# Shaping a nanobody against an Immunity 53 family protein

The target, an Immunity 53 family protein from Terriglobia, or possibly one domain of it: MPPIEFLQSWYLAQCDGEWEHALGVTIETLDNPGWMVTIDLAGTPLEDHPMPPVRRELSPNDWLVCGVDHNRFRGQGDGQKLGEIIDIFQKWAAAKPGSRRSPR

The starting nanobody: QVQLVESGGGLVQAGGSLRLSCAASRRIPGLYAMAWFRQAPGKEREFVAKIKWDDGSTTYGDSVKGRFTISRDNAEYLVYLQMDSLKPEDTAVYYCAALVFSFVDNSERDFAYWGQGTQVTVSS

This is the structural model for those sequences.
């Protein structure tokens, strides 16, 4: 599944009339320049689910940092990294036990 | 979009003092720390001081330790840098920055939001 389509579907699955009122997804640009993606995890199946940090710093124009702190996924990266940040979230979210696609 | 705005820069004689302020334009959810960096002409940006947002613990660069003090106002998203015993080598543009990750170091790449800077000039 393309990262953007996954994020849209994941977001809709969290909407219950309460979560999306107080929490959600934010995508913004950074002055570095680059992208920041923030995804609230409290009240979702990913609450308290650990993520190994991902960090790559190859050059001023090729960098990315993703991780989870205090039930919040955050990814930041250079201007070409928006899709990859969302892909990292998708792959981490898909590793959560209890996927309906495969009972075991 | 979060914007950081520095103020309090200016011209001061060696041995003098200045106090810098930094204000965020809105809340920064999950803010882990705020920091000051500086960049002198022809040099790379240098870490100056950091304050953790939750407990107020501080870290200083070796060149400013004992002379500079970072502090914060949690409720207002304000951070301050008190600079005492200023030297000509403290002349630089001073930048405020915000960190939203707990698992990184004091590299400038790790900070998500930056101000445009305020000039500090220390005359001999």
């Amino acid at each position: 599944m393309p990262p953007i389509e996954f994020l849209q579907s994941w977001y809709l699955a969290q909407c219950d009339g309460e979560w999306e009122h107080a929490l959600g997804v934010t995508i913004e640009t950074l002055d570095n320049p680059g992208w920041m993606v923030t995804i609230d995890l409290a009240g979702t199946p990913l609450e308290d689910h650990p993520m190994p940090p991902v960090r790559r710093e190859l050059s001023p124009n090729d960098w990315l940092v993703c991780g989870v702190d205090h039930n919040r996924f955050r990814g930041q990266g250079d201007g070409q990294k928006l899709g990859e940040i969302i892909d990292i979230f998708q792959k981490w979210a898909a590793a959560k036990p209890g996927s309906r696609r495969s009972p075991r | 979009q979060v914007q950081l705005v520095e103020s309090g820069g200016g011209l001061v004689q060696a041995g003098g003092s200045l106090r810098l302020s930094c204000a965020a334009s809105r809340r920064i959810p999950g803010l882990y720390a705020m920091a000051w960096f500086r960049q002198a002409p022809g040099k790379e940006r240098e870490f100056v001081a950091k304050i953790k947002w939750d407990d107020g613990s501080t870290t200083y660069g070796d060149s400013v330790k004992g002379r500079f003090t970072i502090s914060r106002d949690n409720a207002e998203y304000l951070v301050y840098l008190q600079m005492d015993s200023l030297k000509p080598e403290d002349t630089a543009v001073y930048y405020c920055a915000a960190l939203v990750f707990s698992f990184v170091d004091n590299s400038e790449r790790d900070f998500a939001y930056w101000g445009q800077g305020t000039q500090v000039t220390v005359s001999s």

The site is mostly beta strand, with hydrophobic target residues such as M36, W63 and V65 among the charges of R55, E57 and R74. The binder reaches it chiefly through its CDR3 loop. Numbering runs sequentially along each chain and follows no antibody scheme.

All structures and binding effects here come from calculation, with nothing measured. Each step alters the current lead, the best design so far, and is compared with it.

## CDR1 and the edges of the interface

What does P29->W do in the binder's CDR1?

Result: It is predicted to weaken binding. The binder's P29 makes a backbone hydrogen bond to target R74, while the tryptophan variant cannot be placed reliably. The large ring may be hard to accommodate here.

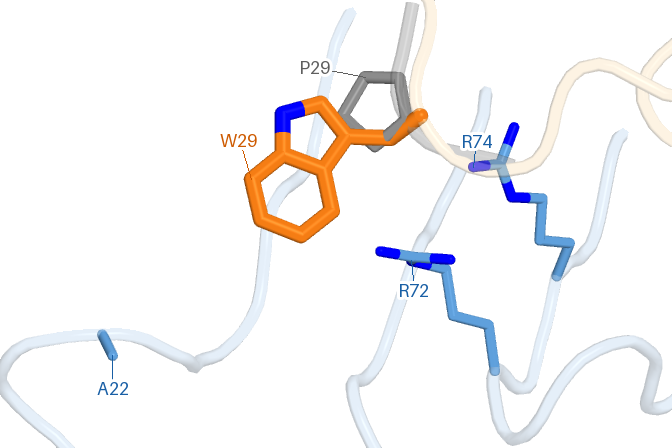
P29->W beside target A22, R72 and R74, with the old side chain gray, the new one orange and target residues blue. The close-ups each come from a single predicted structure, whose polar contacts are dashed; the text counts only contacts that most of the models share.

How does P29->E compare with the current lead?

Result: Predicted binding is about the same. The glutamate keeps the backbone bond to target R74 and adds a salt bridge to target R72. Elsewhere the binder gains contacts with target M36 and N32 but loses packing on L30. These changes may cancel, and proline stays.

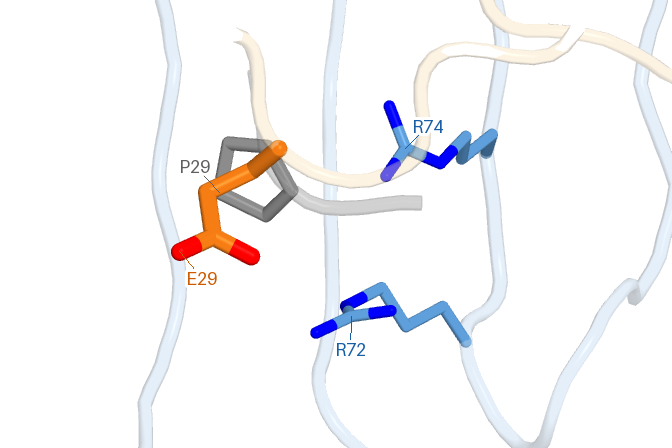
P29->E with target R72 and R74.

What about A112->Y, in CDR3?

Result: The variant is expected to be a weaker binder. The alanine only grazes target L30, N32, M36 and Q76, and with tyrosine no dependable complex emerges. Light contact need not mean there is room for a ring.

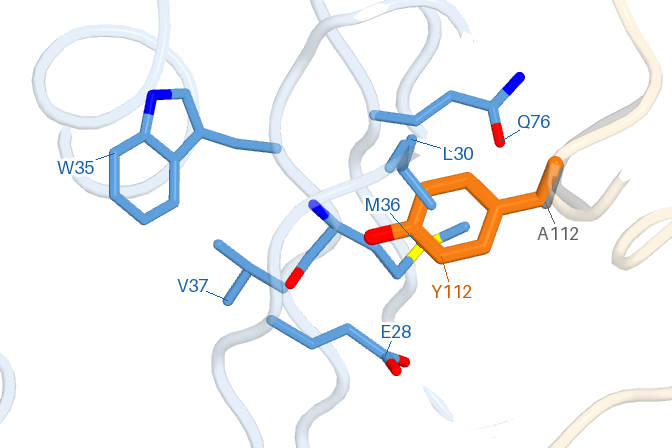
A112->Y laid onto the earlier design's pose, near target L30, M36 and Q76.

Back in CDR1, what follows from G30->R?

Result: The calculation disfavors it, so the starting design remains the current lead. The glycine brushes target R72 and R74. Another arginine might be repelled or crowded there, although the variant's placement is too uncertain to tell.

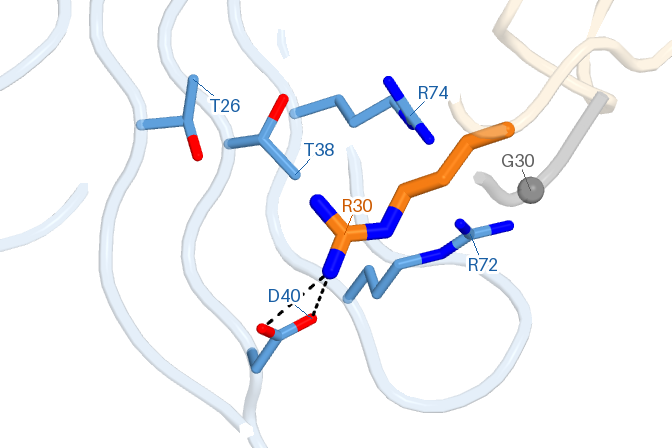
G30->R near target D40, R72 and R74.

## CDR3 beside target E57 and W63

What happens when R109->N shortens a CDR3 side chain and removes its charge?

Result: The variant is predicted to bind more tightly and becomes the current lead. The arginine rests against target E57, P60 and W63 and hydrogen bonds to the P60 backbone. Asparagine gives up P60, keeps W63 and a backbone bond to target Q76, and hydrogen bonds to E57, as binder S107 now does too. A compact polar group seems to suit E57 better than a long cationic one.

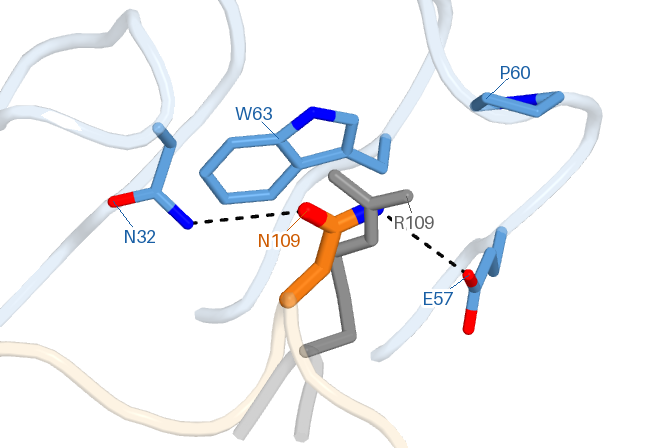
R109->N with target N32, E57, P60 and W63.

And N109->D, with nearly the same shape?

Result: It is predicted to bind far more weakly, so asparagine stays. The amide can donate a hydrogen bond to target E57, whereas aspartate cannot and brings a like charge. That is a plausible cause, though there is no trustworthy model of this complex.

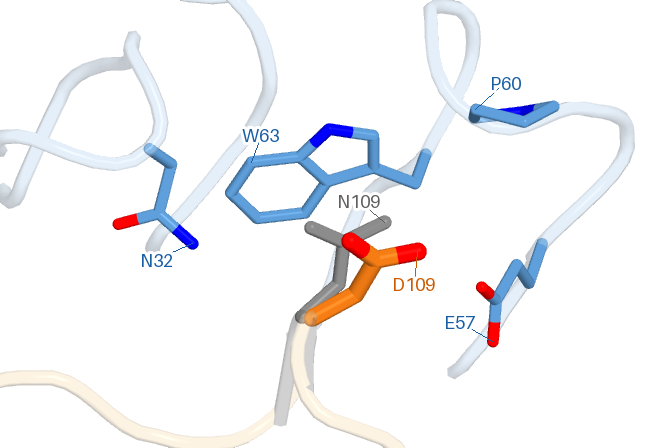
N109->D laid onto the earlier design's pose, near target E57 and W63.

## CDR3 along the target strands

What do F101->T, A112->I and Y113->S do together?

Result: They are strongly disfavored by the calculation, leaving the binding mode unresolved. In the current lead, F101 lies against target V65, C66, R74 and Q76, A112 makes only glancing contact, and Y113 hydrogen bonds to target E28. Losing either ring or enlarging residue 112 could be responsible.

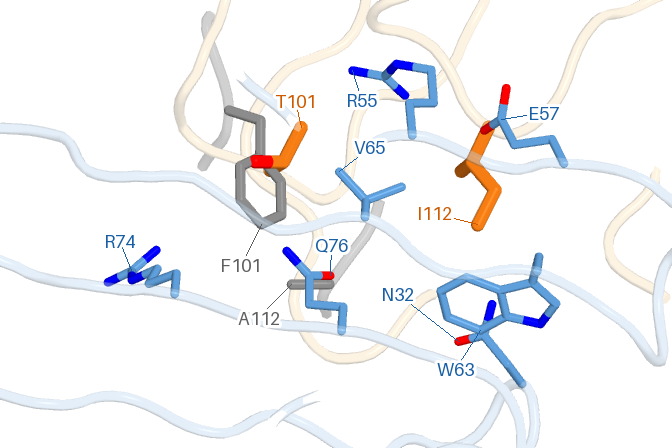
F101->T and A112->I with target residues including N32, V65, R74 and Q76.

How does D105->V fare?

Result: It is predicted to weaken binding greatly. Binder D105 forms a salt bridge with target R55 in the starting design but hardly reaches it in the current lead. The valine variant has no reliable placement, and so faint a contact does not explain the loss.

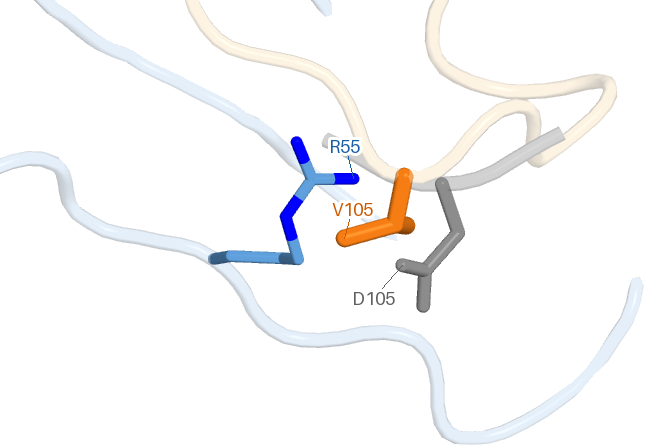
D105->V with target R55.

What of the opposite exchange at another position, V100->D?

Result: This variant is predicted to bind more weakly. The valine sits against target R74, and although aspartate could in principle pair with arginine, no convincing complex appears. The position may need nonpolar surface more than an opposite charge.

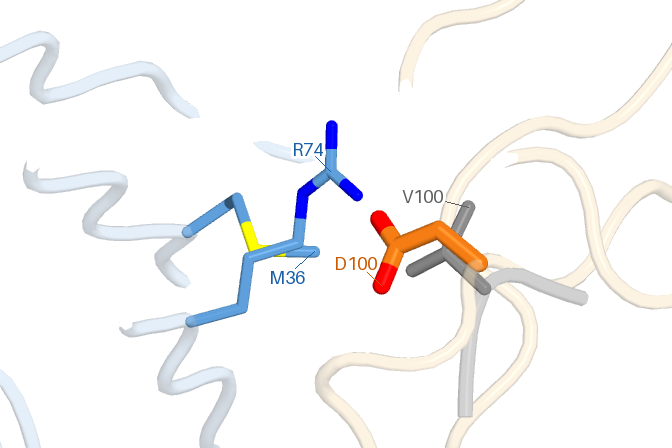
V100->D laid onto the earlier design's pose, with target M36 and R74.

What if Y113->G removes a side chain altogether?

Result: The variant is expected to be a much weaker binder, and the current lead stands. Glycine cannot reproduce the tyrosine's hydrogen bond to target E28 and may also loosen the loop. With the bound arrangement uncertain, these effects cannot be separated.

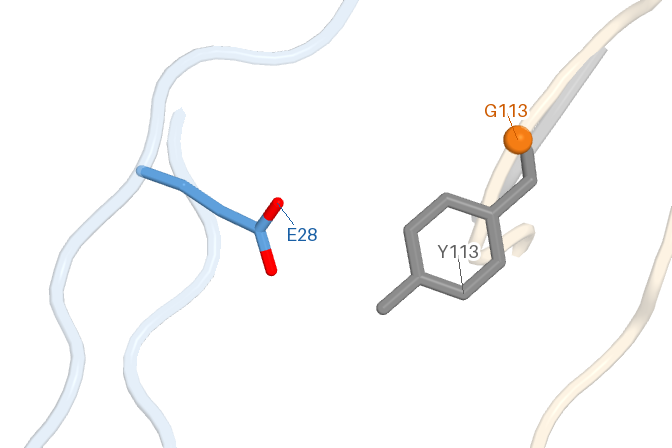
Y113->G with target E28.

## CDR3 around target V65 and Q76

What comes of combining E108->A, D110->F and A112->G?

Result: The combination is predicted to bind far more tightly, and all three substitutions enter the current lead. Binder D110 has a salt bridge to target R55 but sits near the like charge of target E57. Phenylalanine instead lies across R55, E57 and V65, keeping the backbone bond to target Q76. Binder residues 108 and 112 touch the target only lightly, before and after.

Binder N109 and F111 also gain backbone hydrogen bonds to target N32, while binder D105 now sits close to E57. Trading repulsion for packing at 110 is an attractive explanation, but no variant isolates it.

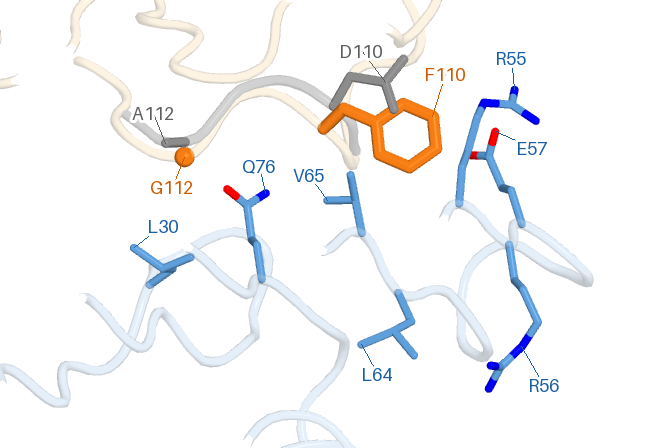
D110->F and A112->G with target residues including L30, R55, E57 and V65.

What difference does the added hydroxyl of F101->Y make?

Result: The calculation strongly disfavors it. Tyrosine keeps target V65, R74 and Q76 and hydrogen bonds to the Q76 backbone, but loses C66. Binder V104 also leaves target R55, and binder N109 loses its backbone bond to Q76. New hydrogen bonds to target D69 and R74 do not compensate, perhaps because fitting the hydroxyl shifts the loop.

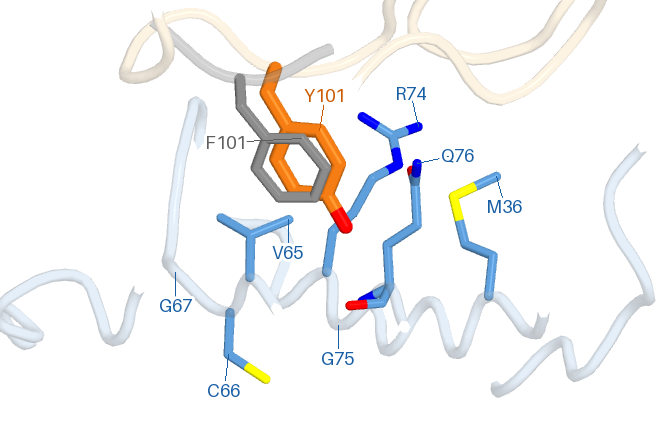
F101->Y with target V65, C66, R74 and Q76.

How does the binder respond to F111->T?

Result: It is predicted to bind much more weakly, so phenylalanine stays. F111 makes a backbone hydrogen bond to target N32, whereas threonine merely skims target Q76. Packing is also lost between binder V104 and target R55, and between binder N109 and target W63. The ring may therefore work by supporting the loop's shape.

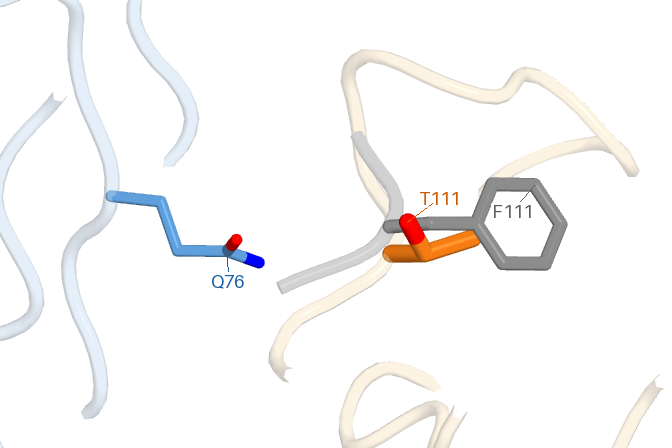
F111->T with target Q76.

## CDR3 over target R74 and R55

What does the extra bulk of V100->W do?

Result: It is predicted to strengthen binding and is carried forward. Tryptophan keeps the valine's contact with target R74 and extends to target M36. Binder G112 gains a hydrogen bond between its backbone and that of target D31, while binder N109 and F110 lose their backbone bonds to target Q76. Together with the aspartate variant, this suggests a preference for broad nonpolar contact.

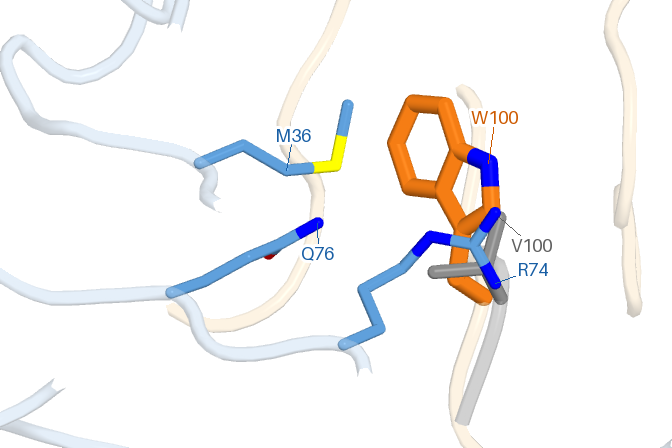
V100->W with target M36, R74 and Q76.

What happens with D105->P?

Result: The variant is expected to be a stronger binder and becomes the current lead. The aspartate lies near the like charge of target E57, whereas proline rests on target R55. Removing the charge may help, yet valine also removes it and fares badly in an earlier lead. Proline's backbone constraint, or the changed surroundings, may make the difference.

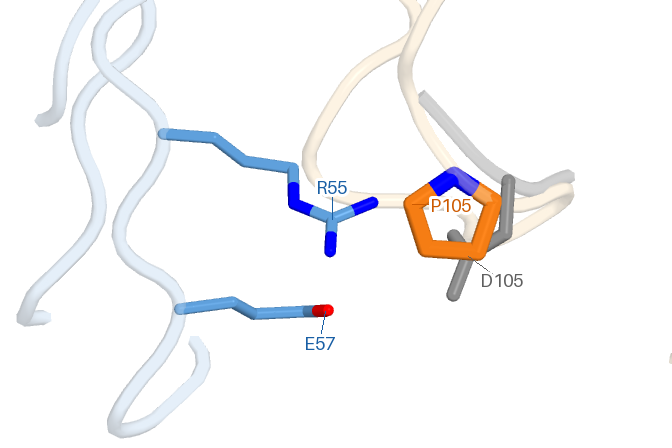
D105->P with target R55 and E57.

What is the joint effect of F101->W, F103->L and F110->R?

Result: They are predicted to weaken binding sharply, with no credible bound arrangement, and are dropped. In the current lead, F101 covers target V65, C66, R74 and Q76, F103 meets P53, V65 and G67, and F110 spans R55, E57, W63 and V65. Disturbing this aromatic cluster is a likely cause, though no single substitution can be blamed.

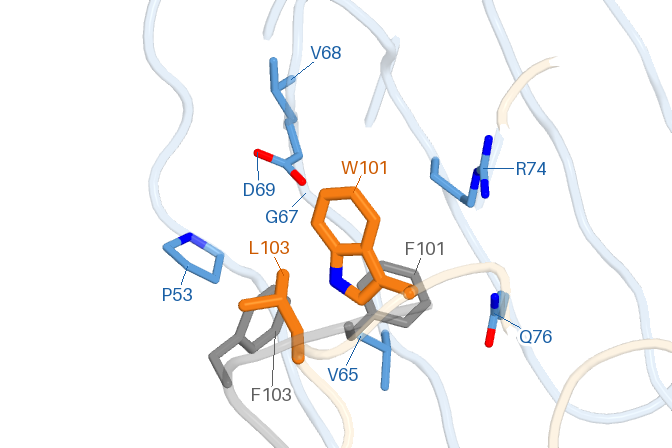
F101->W and F103->L with target residues including P53, V65, G67 and R74.

## The whole interface

The best design carries V100->W, D105->P, E108->A, R109->N, D110->F and A112->G, and is predicted to bind far more tightly than the start.

Its sequence: QVQLVESGGGLVQAGGSLRLSCAASRRIPGLYAMAWFRQAPGKEREFVAKIKWDDGSTTYGDSVKGRFTISRDNAEYLVYLQMDSLKPEDTAVYYCAALWFSFVPNSANFFGYWGQGTQVTVSS

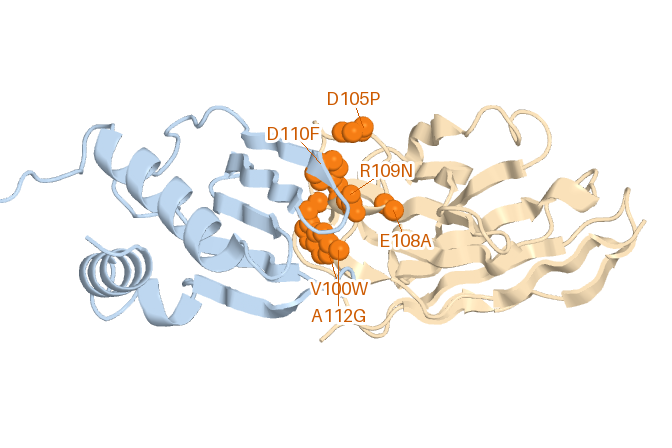
The final complex, with the target pale blue, the binder pale orange and side chains that differ from the start as orange spheres.

What, then, does this target want? The predictions favor an aromatic CDR3, with binder F101, F103 and F110 around target V65, and binder W100 on target M36 and R74. Even the target's charged side chains serve as packing surfaces, as R55 does for binder V104 and P105.

For polar contacts, they favor a neutral amide at binder 109 facing target E57, and tyrosine at 113 facing target E28. Phenylalanine at 111 and a small residue at 112 accompany backbone bonds to target N32 and D31.

They disfavor acids at binder 100 and 109, a hydroxyl on ring 101, and loss of the rings at 111 or 113. In the leads where they are tried, tryptophan at 29, arginine at 30, valine at 105 and tyrosine at 112 are also predicted to weaken binding.